Substitutions in a nanobody designed against a Clostridium perfringens toxin

The target was a type II toxin-antitoxin system PemK/MazF family toxin from Clostridium perfringens.

Target sequence: MARKIDTRFKRGDVLLIDLGQEVKGSEQKGKRPCVVISNNRGNGFSPVLTVLSITSQQKAAIPTHVEIEKSLENGLTYDKSLVLAEQVRTISKERVIRKFGTLSEDDMQKVDKAIMKSLFN

Starting nanobody (VHH), numbered sequentially along the chain: DVQLVESGGGLVHPGGSLRLSCAASGRTSSIFLMGWFRQAPGKDREFVAAISWDDGTTYYADSVQGRFTISRDNDKNSVYLQMNSLKPEDTAVYYCAAISAARLLSPRGLLGYWGRGTQVTVSS

Modelled complex:
Amino acid sequence: MARKIDTRFKRGDVLLIDLGQEVKGSEQKGKRPCVVISNNRGNGFSPVLTVLSITSQQKAAIPTHVEIEKSLENGLTYDKSLVLAEQVRTISKERVIRKFGTLSEDDMQKVDKAIMKSLFN
Amino acid sequence: DVQLVESGGGLVHPGGSLRLSCAASGRTSSIFLMGWFRQAPGKDREFVAAISWDDGTTYYADSVQGRFTISRDNDKNSVYLQMNSLKPEDTAVYYCAAISAARLLSPRGLLGYWGRGTQVTVSS
């Protein structure tokens, strides 16, 4: 029986995800917007997604924090939000509550640079 | 595991060109970024260029913008760095890098991989 490709999620999608209440250190918890960073082959065939947390809280300006503005395309509701490239989670697709939208190409470029900074310095 | 093998380095005169290649093998299905870093003697390692796996979006350091071009070959699981108008300041060991999403069982969400590096020397 051929496997079906799951087309619900793609890289750059902004999803509301239930991260749960158990956290380590300064990790984000609860129901939060997150951006998908796993590649689209994995997004189509894997039961999991790899995501970065998004917050509307003010945080220290460091290279792994990417400021994004709300837009119709991304579906975020606060004027300014931060993508936290150091707050990486691999989560089950069952934790996804709904989709807000998708980050612009420009914002995803900033996120990709922050991911490289977080992993390689 | 992902293995990265670089090739294409060498000695070239200023103004010359080189093309670096990096072939990825192993568990490559979760890679979402590939790119190049470099390290000159006595200096910190610095970013050169990267390419997004899914859409081919490219990123360049300011110092190489307009002179270097990164590209990807869909069939060969490979990335390339075309380096034109080379300057002595481009002399360095060039490292291929890849970033993949970790599986659920990993203690980290991302995995970074490096090649062994290839020497580029630009000299009169």
């Amino acid at each position: 029986m051929a496997r079906k490709i799951d087309t619900r999620f793609k890289r750059g999608d902004v999803l509301l995800i239930d991260l749960g209440q158990e956290v380590k250190g300064s990790e984000q918890k609860g129901k939060r917007p997150c951006v998908v960073i796993s590649n689209n082959r994995g997004n189509g065939f894997s039961p999991v997604l790899t995501v970065l947390s998004i917050t509307s809280q003010q945080k220290a300006a460091i290279p792994t924090h990417v400021e994004i503005e709300k837009s119709l395309e991304n579906g975020l509701t606060y004027d300014k939000s931060l993508v936290l490239a150091e707050q990486v989670r691999t989560i089950s697709k069952e934790r996804v509550i709904r989709k807000f939208g998708t980050l612009s190409e420009d914002d995803m470029q900033k996120v990709d640079k922050a991911i490289m900074k977080s992993l390689f310095n | 595991d992902v293995q990265l093998v670089e090739s294409g380095g060498g000695l070239v005169h200023p103004g010359g060109s080189l093309r670096l290649s990096c072939a990825a093998s192993g568990r490559t299905s979760s890679i979402f970024l590939m790119g190049w870093f470099r390290q000159a003697p006595g200096k910190d390692r610095e970013f050169v260029a990267a390419i997004s796996w899914d859409d081919g979006t490219t990123y360049y350091a300011d110092s190489v913008q307009g002179r270097f071009t990164i590209s990807r070959d869909n069939d060969k699981n490979s990335v390339y760095l075309q380096m034109n108008s080379l300057k002595p300041e481009d002399t360095a060991v060039y490292y291929c890098a890849a970033i993949s999403a970790a599986r659920l069982l990993s203690p980290r969400g991302l995995l970074g991989y490096w090649g062994r590096g290839t020497q580029v020397t630009v000299s009169s």

Every structure and binding outcome reported here came from computation rather than experiment.

The first design carried Ser29→Asp/Leu33→Phe in CDR1, where Ser29 had made a backbone hydrogen bond to target Asn39 and Leu33 had rested against target Asp112. Binding was predicted to drop sharply, and the starting sequence remained the running best. Asp29 lost the hydrogen bond, while Phe33 reached target Ile115 as well as Asp112. The binder's Phe32 traded target Arg11 and Ile115 for Ile37 and Ser38, suggesting a displaced loop, although neither substitution could be blamed individually.

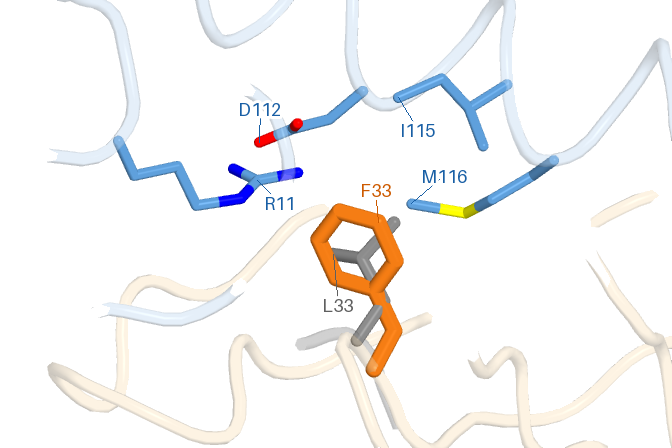
Leu33→Phe with target Arg11, Asp112, Ile115 and Met116; close-ups show the old side chain in gray, the new one in orange and target residues in blue. Throughout, dashed lines are the polar contacts of just the one model drawn; a bond that most other predictions lack is treated as absent in the text.

Ile99→Tyr altered a CDR3 residue that had packed against Ile115, Met116, Leu119 and Phe120 on a target helix. The variant was predicted to be strongly affinity-lowering and was dropped. Tyr99 kept only Ile115 and Leu119, and the binder's Ala97 and Ala101 lost target Phe120 and Thr50, respectively. This hydrophobic patch probably suited a compact branched side chain better than a long ring with a polar tip.

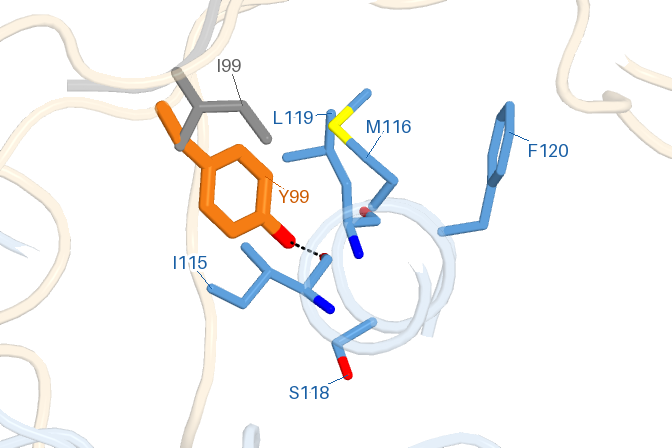
Ile99→Tyr with target Ile115, Met116, Leu119 and Phe120.

Gly109→Ala added a methyl group in CDR3, where glycine had only grazed target Thr50, Val88 and Thr90. Predicted affinity went up, and this design became the running best. Ala109 packed against target Val88 and Arg89, although the binder's Ala101 lost Thr50. The methyl group plausibly filled a small space against the target strand, and replacing glycine may also have restrained the loop.

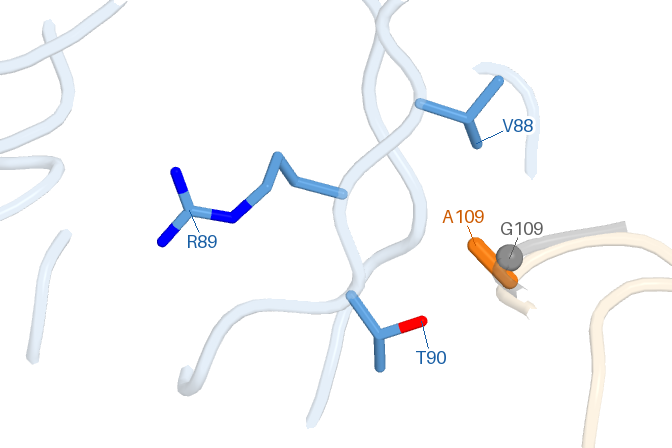
Gly109→Ala with target Val88, Arg89 and Thr90.

The next design combined Ile31→Val/Ala109→Gly. Ile31 in CDR1 had hydrogen-bonded through its backbone to target Asn39, and Ala109 had packed against target Val88 and Arg89. Modelled binding fell, so neither substitution was kept. Val31 preserved the hydrogen bond, but Gly109 again made only glancing contact. Loss of the methyl group was a likely cause, given the preceding result, though a contribution from Val31 could not be excluded.

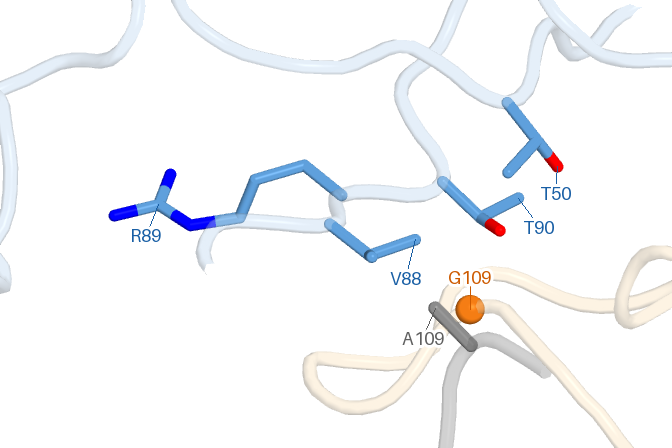
Ala109→Gly with target Thr50, Val88, Arg89 and Thr90.

Ile31→Phe placed a ring at the same CDR1 position, whose contact had been the backbone hydrogen bond to target Asn39. The variant was classed as affinity-lowering in the prediction, and Ile31 stayed. Phe31 retained that bond and added nothing, so the contacts did not explain the decline.

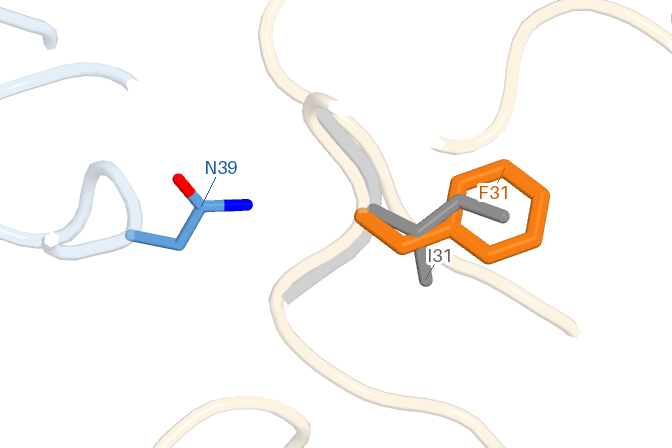
Ile31→Phe with target Asn39.

Leu104→Pro changed a CDR3 residue that had no persistent contact with the target. Computed affinity moved up, and the design became the running best, now holding Pro104 and Ala109. Pro104 packed against Val48 on a target strand. This small hydrophobic contact may have helped, as may proline's restriction of the backbone, which can hold a loop in a shape suited to binding.

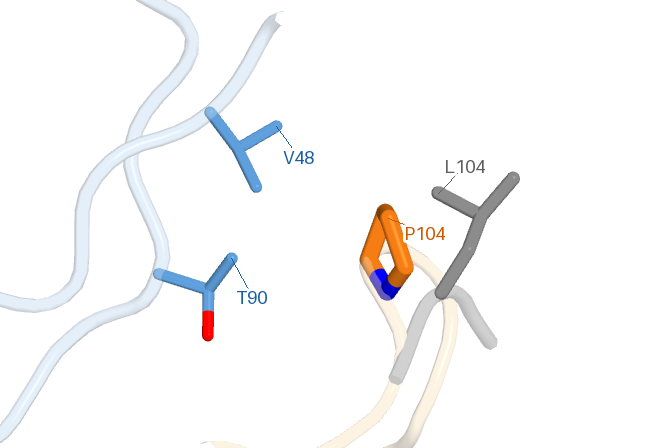
Leu104→Pro with target Val48 and Thr90.

Asp54→Tyr replaced a CDR2 residue that had packed against target Asn39 and Asn40 and hydrogen-bonded to Asn40, including its backbone. Binding was expected to fall steeply, and Asp54 was retained. No reliable bound arrangement emerged, so new contacts could not be assigned. A short carboxylate is well suited to accepting hydrogen bonds from amides, and a bulky ring probably could not reproduce that geometry.

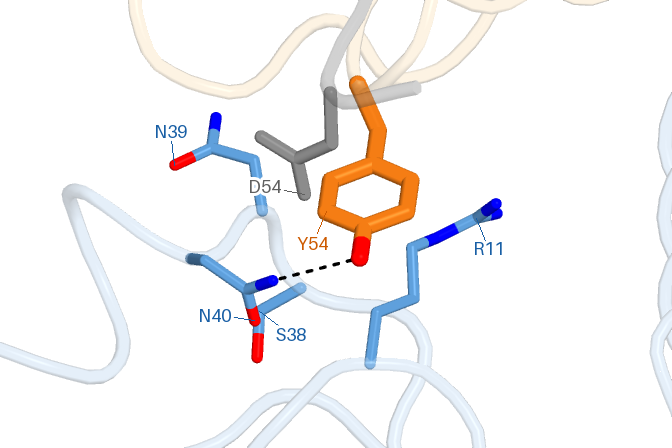
Asp54→Tyr with target Arg11, Ser38, Asn39 and Asn40.

Asp54→Gln/Tyr113→Lys changed the same partner of target Asn39 and Asn40, along with a CDR3 tyrosine that had brushed target Phe120. The pair was predicted to be strongly affinity-lowering and was discarded. Gln54 kept the hydrogen bonds to Asn40 but lost the packing against Asn39, while Lys113 remained marginal. Aspartate's shorter reach or its charge may have mattered, but the effect of Lys113 was not separated.

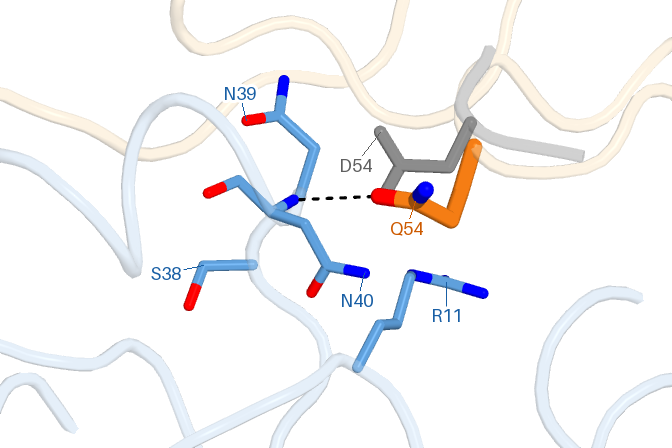
Asp54→Gln with target Arg11, Ser38, Asn39 and Asn40.

Phe32→Ile removed a CDR1 ring that had lain against target Arg11, Asn39 and Ile115. Predicted affinity was essentially flat, and the running best was unchanged. Ile32 packed against target Ser38 instead, while the binder's Ile99 and Leu110 gained contact with target Ile115 and Thr50, respectively. These adjustments may have compensated for the missing ring.

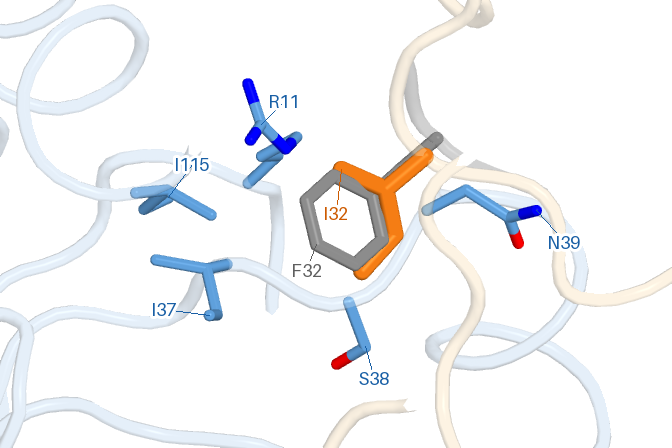
Phe32→Ile with target Arg11, Ile37, Ser38, Asn39 and Ile115.

Phe32→Ile/Ser52→Arg paired that replacement of the ring with a substitution in CDR2, where Ser52 had scarcely reached target Arg11 and Asp112. Binding was predicted to rise, and both substitutions joined Pro104 and Ala109 in the running best. Ile32 again met target Ser38, and Arg52 formed salt bridges with target Glu105 and Asp112 despite lying near the positively charged Arg11. Because Ile32 alone had been neutral, the gain pointed to Arg52, whose long, cationic side chain complemented the acidic residues of this helix.

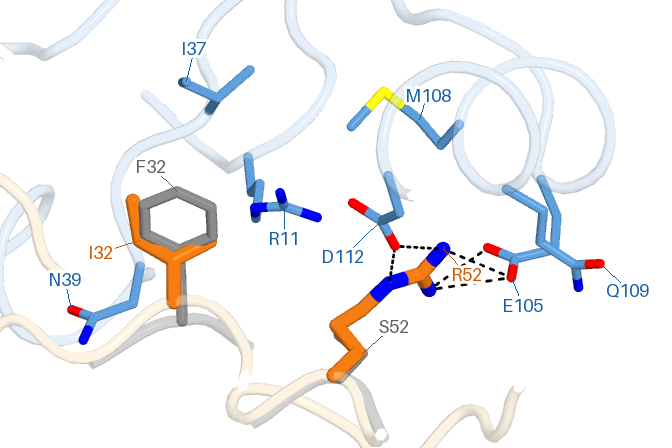
Phe32→Ile/Ser52→Arg with target Arg11, Ile37, Asn39, Glu105 and Asp112.

Arg52→Ile put a hydrophobic side chain in place of the residue bridging target Glu105 and Asp112 beside Arg11. The prediction marked this variant as strongly affinity-lowering, and Arg52 stayed. Ile52 merely packed against Asp112, the binder's Leu33 shifted from Asp112 to target Met116, and its Thr57 lost target Gln109. The salt bridges appeared to be worth considerably more than any relief from repulsion by Arg11.

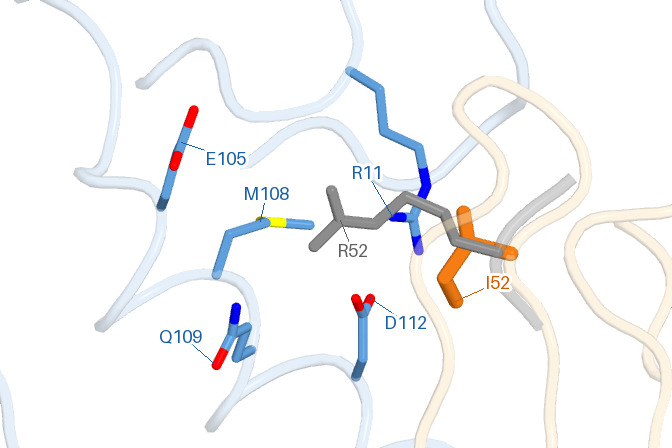
Arg52→Ile with target Arg11, Glu105, Met108, Gln109 and Asp112.

Asp55→Phe removed a CDR2 negative charge that had sat close to target Glu105. Computed affinity held about level, and the substitution was not adopted. Phe55 only skimmed target Asn40. The binder's Thr57 gained a hydrogen bond to Glu105, but its Asp54 lost one to Asn40, so any benefit from removing the like-charge pairing may have been offset.

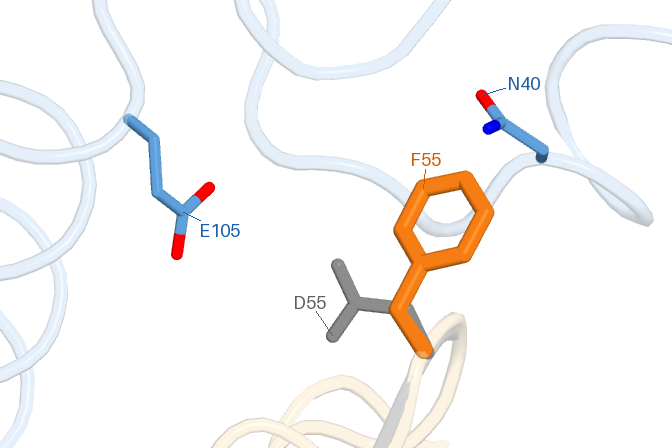
Asp55→Phe with target Asn40 and Glu105.

Leu33→Tyr/Pro104→Ile changed the CDR1 residue resting on target Asp112 and the CDR3 residue resting on target Val48. Modelled binding dropped sharply, leaving the running best in place. Tyr33 hydrogen-bonded to target Arg11 and Asp112 and packed against Asp112, Ile115 and Met116, whereas Ile104 hardly reached Val48. Meanwhile, the binder's Phe47 lost Met116 and its Ile99 lost Ile115. As in the first design, a ring at position 33 may have crowded its neighbours, although the loss of proline confounded this reading.

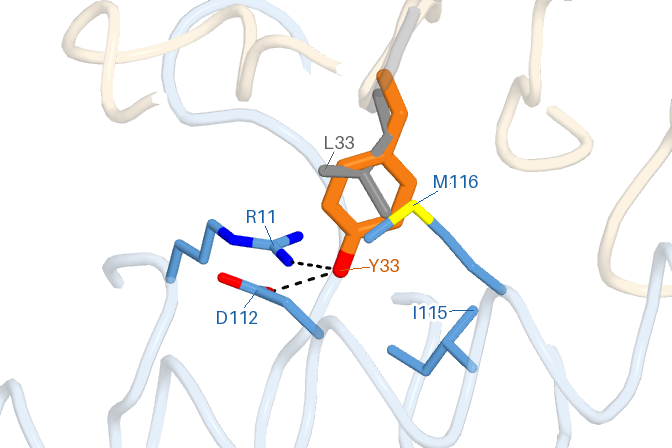
Leu33→Tyr with target Arg11, Asp112, Ile115 and Met116.

Ala102→Gly trimmed a CDR3 residue with no lasting target contact. The variant was predicted to be affinity-preserving and was not carried forward. Gly102 made no steady contact either, consistent with a methyl group that contributed little to the interface.

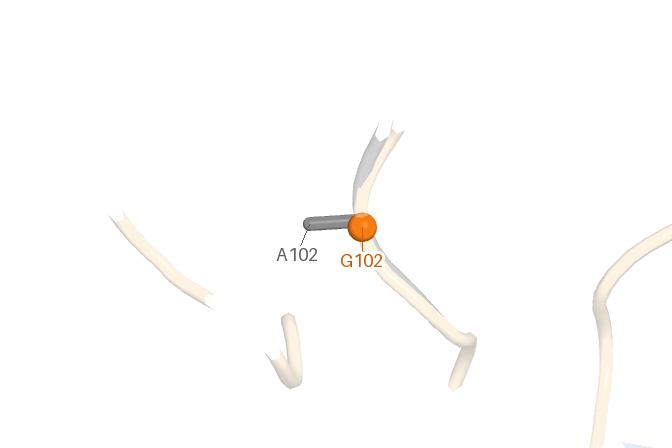
Ala102→Gly, with no target residue near enough to be drawn.

Gly112→Asn introduced a side chain in CDR3 where glycine had lightly touched target Leu119 and Phe120. Predicted affinity remained about the same, and Gly112 was kept. Asn112 packed against both residues and hydrogen-bonded to the backbone of Leu119. The cost of stripping water from an amide, or of losing glycine's backbone freedom, may have cancelled these gains.

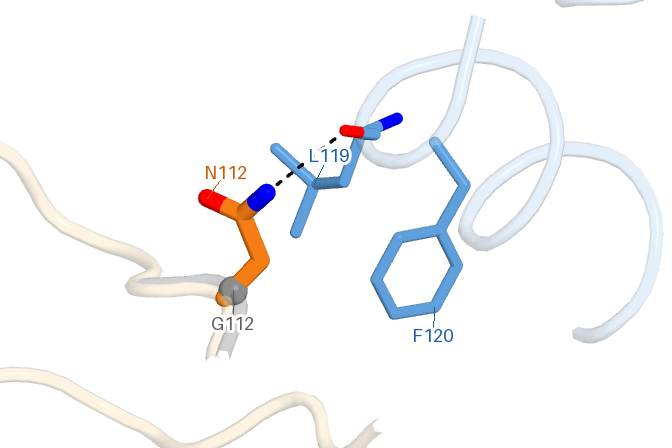
Gly112→Asn with target Leu119 and Phe120.

Ile32→Tyr/Gly112→Phe placed rings at the CDR1 position contacting target Ser38 and the CDR3 position bordering target Leu119 and Phe120. Binding was expected to weaken greatly, and the design was set aside. The complex could not be modelled with confidence. Position 32 had accommodated phenylalanine earlier, which made crowding at position 112 plausible, but the tyrosine hydroxyl could also have been responsible.

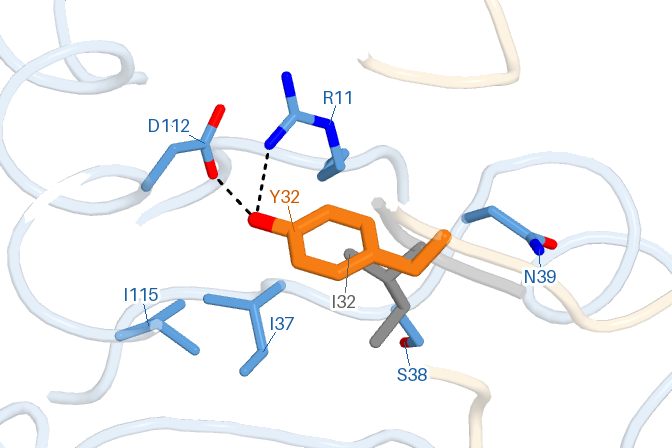
Ile32→Tyr with target Arg11, Ile37, Ser38, Asn39, Asp112 and Ile115.

In Tyr59→His/Pro104→Phe, the original CDR2 tyrosine had packed against target Gln109, Asp112 and Lys113 and hydrogen-bonded to Asp112, while the proline had contacted target Val48. The pair was classed as affinity-preserving in the prediction and did not replace the running best. His59 reproduced the tyrosine's contacts, suggesting that another polar ring could serve there. Phe104 only grazed Val48 and Thr90, and the binder's Ile32 and Ala101 gained packing elsewhere. Proline at position 104 thus appeared replaceable, at least in this combination.

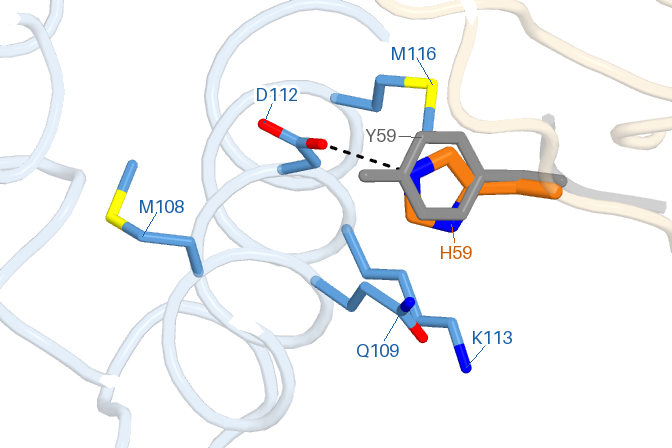
Tyr59→His with target Gln109, Asp112, Lys113 and Met116.

Leu111→Phe enlarged a CDR3 residue that had made only faint contact with target Leu119. Computed affinity went far down, and Leu111 was retained. No dependable model of the complex was obtained. The faint contact did not account for so large an effect, and the leucine may instead have supported the shape of CDR3.

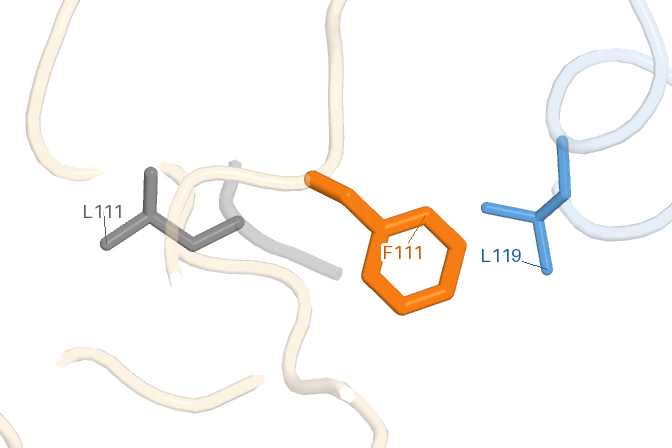
Leu111→Phe with target Leu119.

The best design overall carried Phe32→Ile/Ser52→Arg/Leu104→Pro/Gly109→Ala. It was predicted to bind far better than the starting nanobody, with a confidently modelled interface.

Final sequence: DVQLVESGGGLVHPGGSLRLSCAASGRTSSIILMGWFRQAPGKDREFVAAIRWDDGTTYYADSVQGRFTISRDNDKNSVYLQMNSLKPEDTAVYYCAAISAARPLSPRALLGYWGRGTQVTVSS

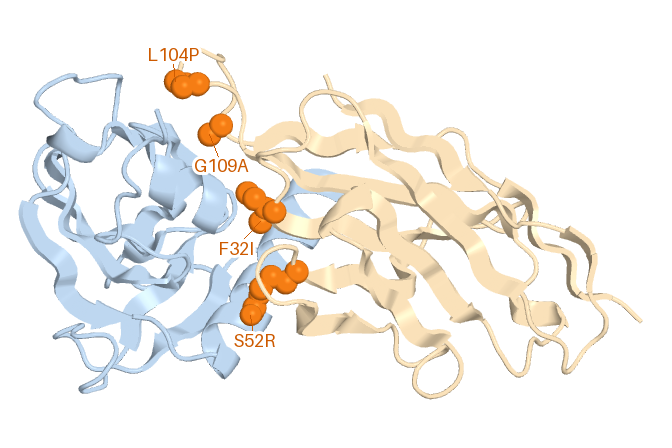
The final complex, with the target in pale blue, the binder in pale orange and side chains that differ from the start as orange spheres.

Taken together, the predictions favored a binder that covered the target's hydrophobic Ile115, Met116, Leu119 and Phe120 with close-fitting nonpolar side chains. Binder Ile99 lay at the centre of this patch, with Phe37, Ala97 and Trp114 against Phe120, and Phe47 and Ala50 against Met116. Along the target strands, the favored arrangement placed a small Ala109 against Val88 and Arg89, Leu110 against Thr50 and Val88, and Pro104 against Val48, although proline was not the only residue tolerated there.

On the polar side, the predictions favored arginine at binder position 52 to pair with target Glu105 and Asp112, and a hydrogen-bonding ring at position 59 against Asp112. Target Asn39 and Asn40 were best served by the short Asp54 and by backbone hydrogen bonds from Ser29 and Ile31. The predictions disfavored aromatic replacements at binder positions 31, 54, 99 and 111, a hydrophobic residue in place of Arg52 and, less certainly, rings at 33 and 112. Additional contacts alone did not ensure a predicted gain, particularly when existing ones were lost.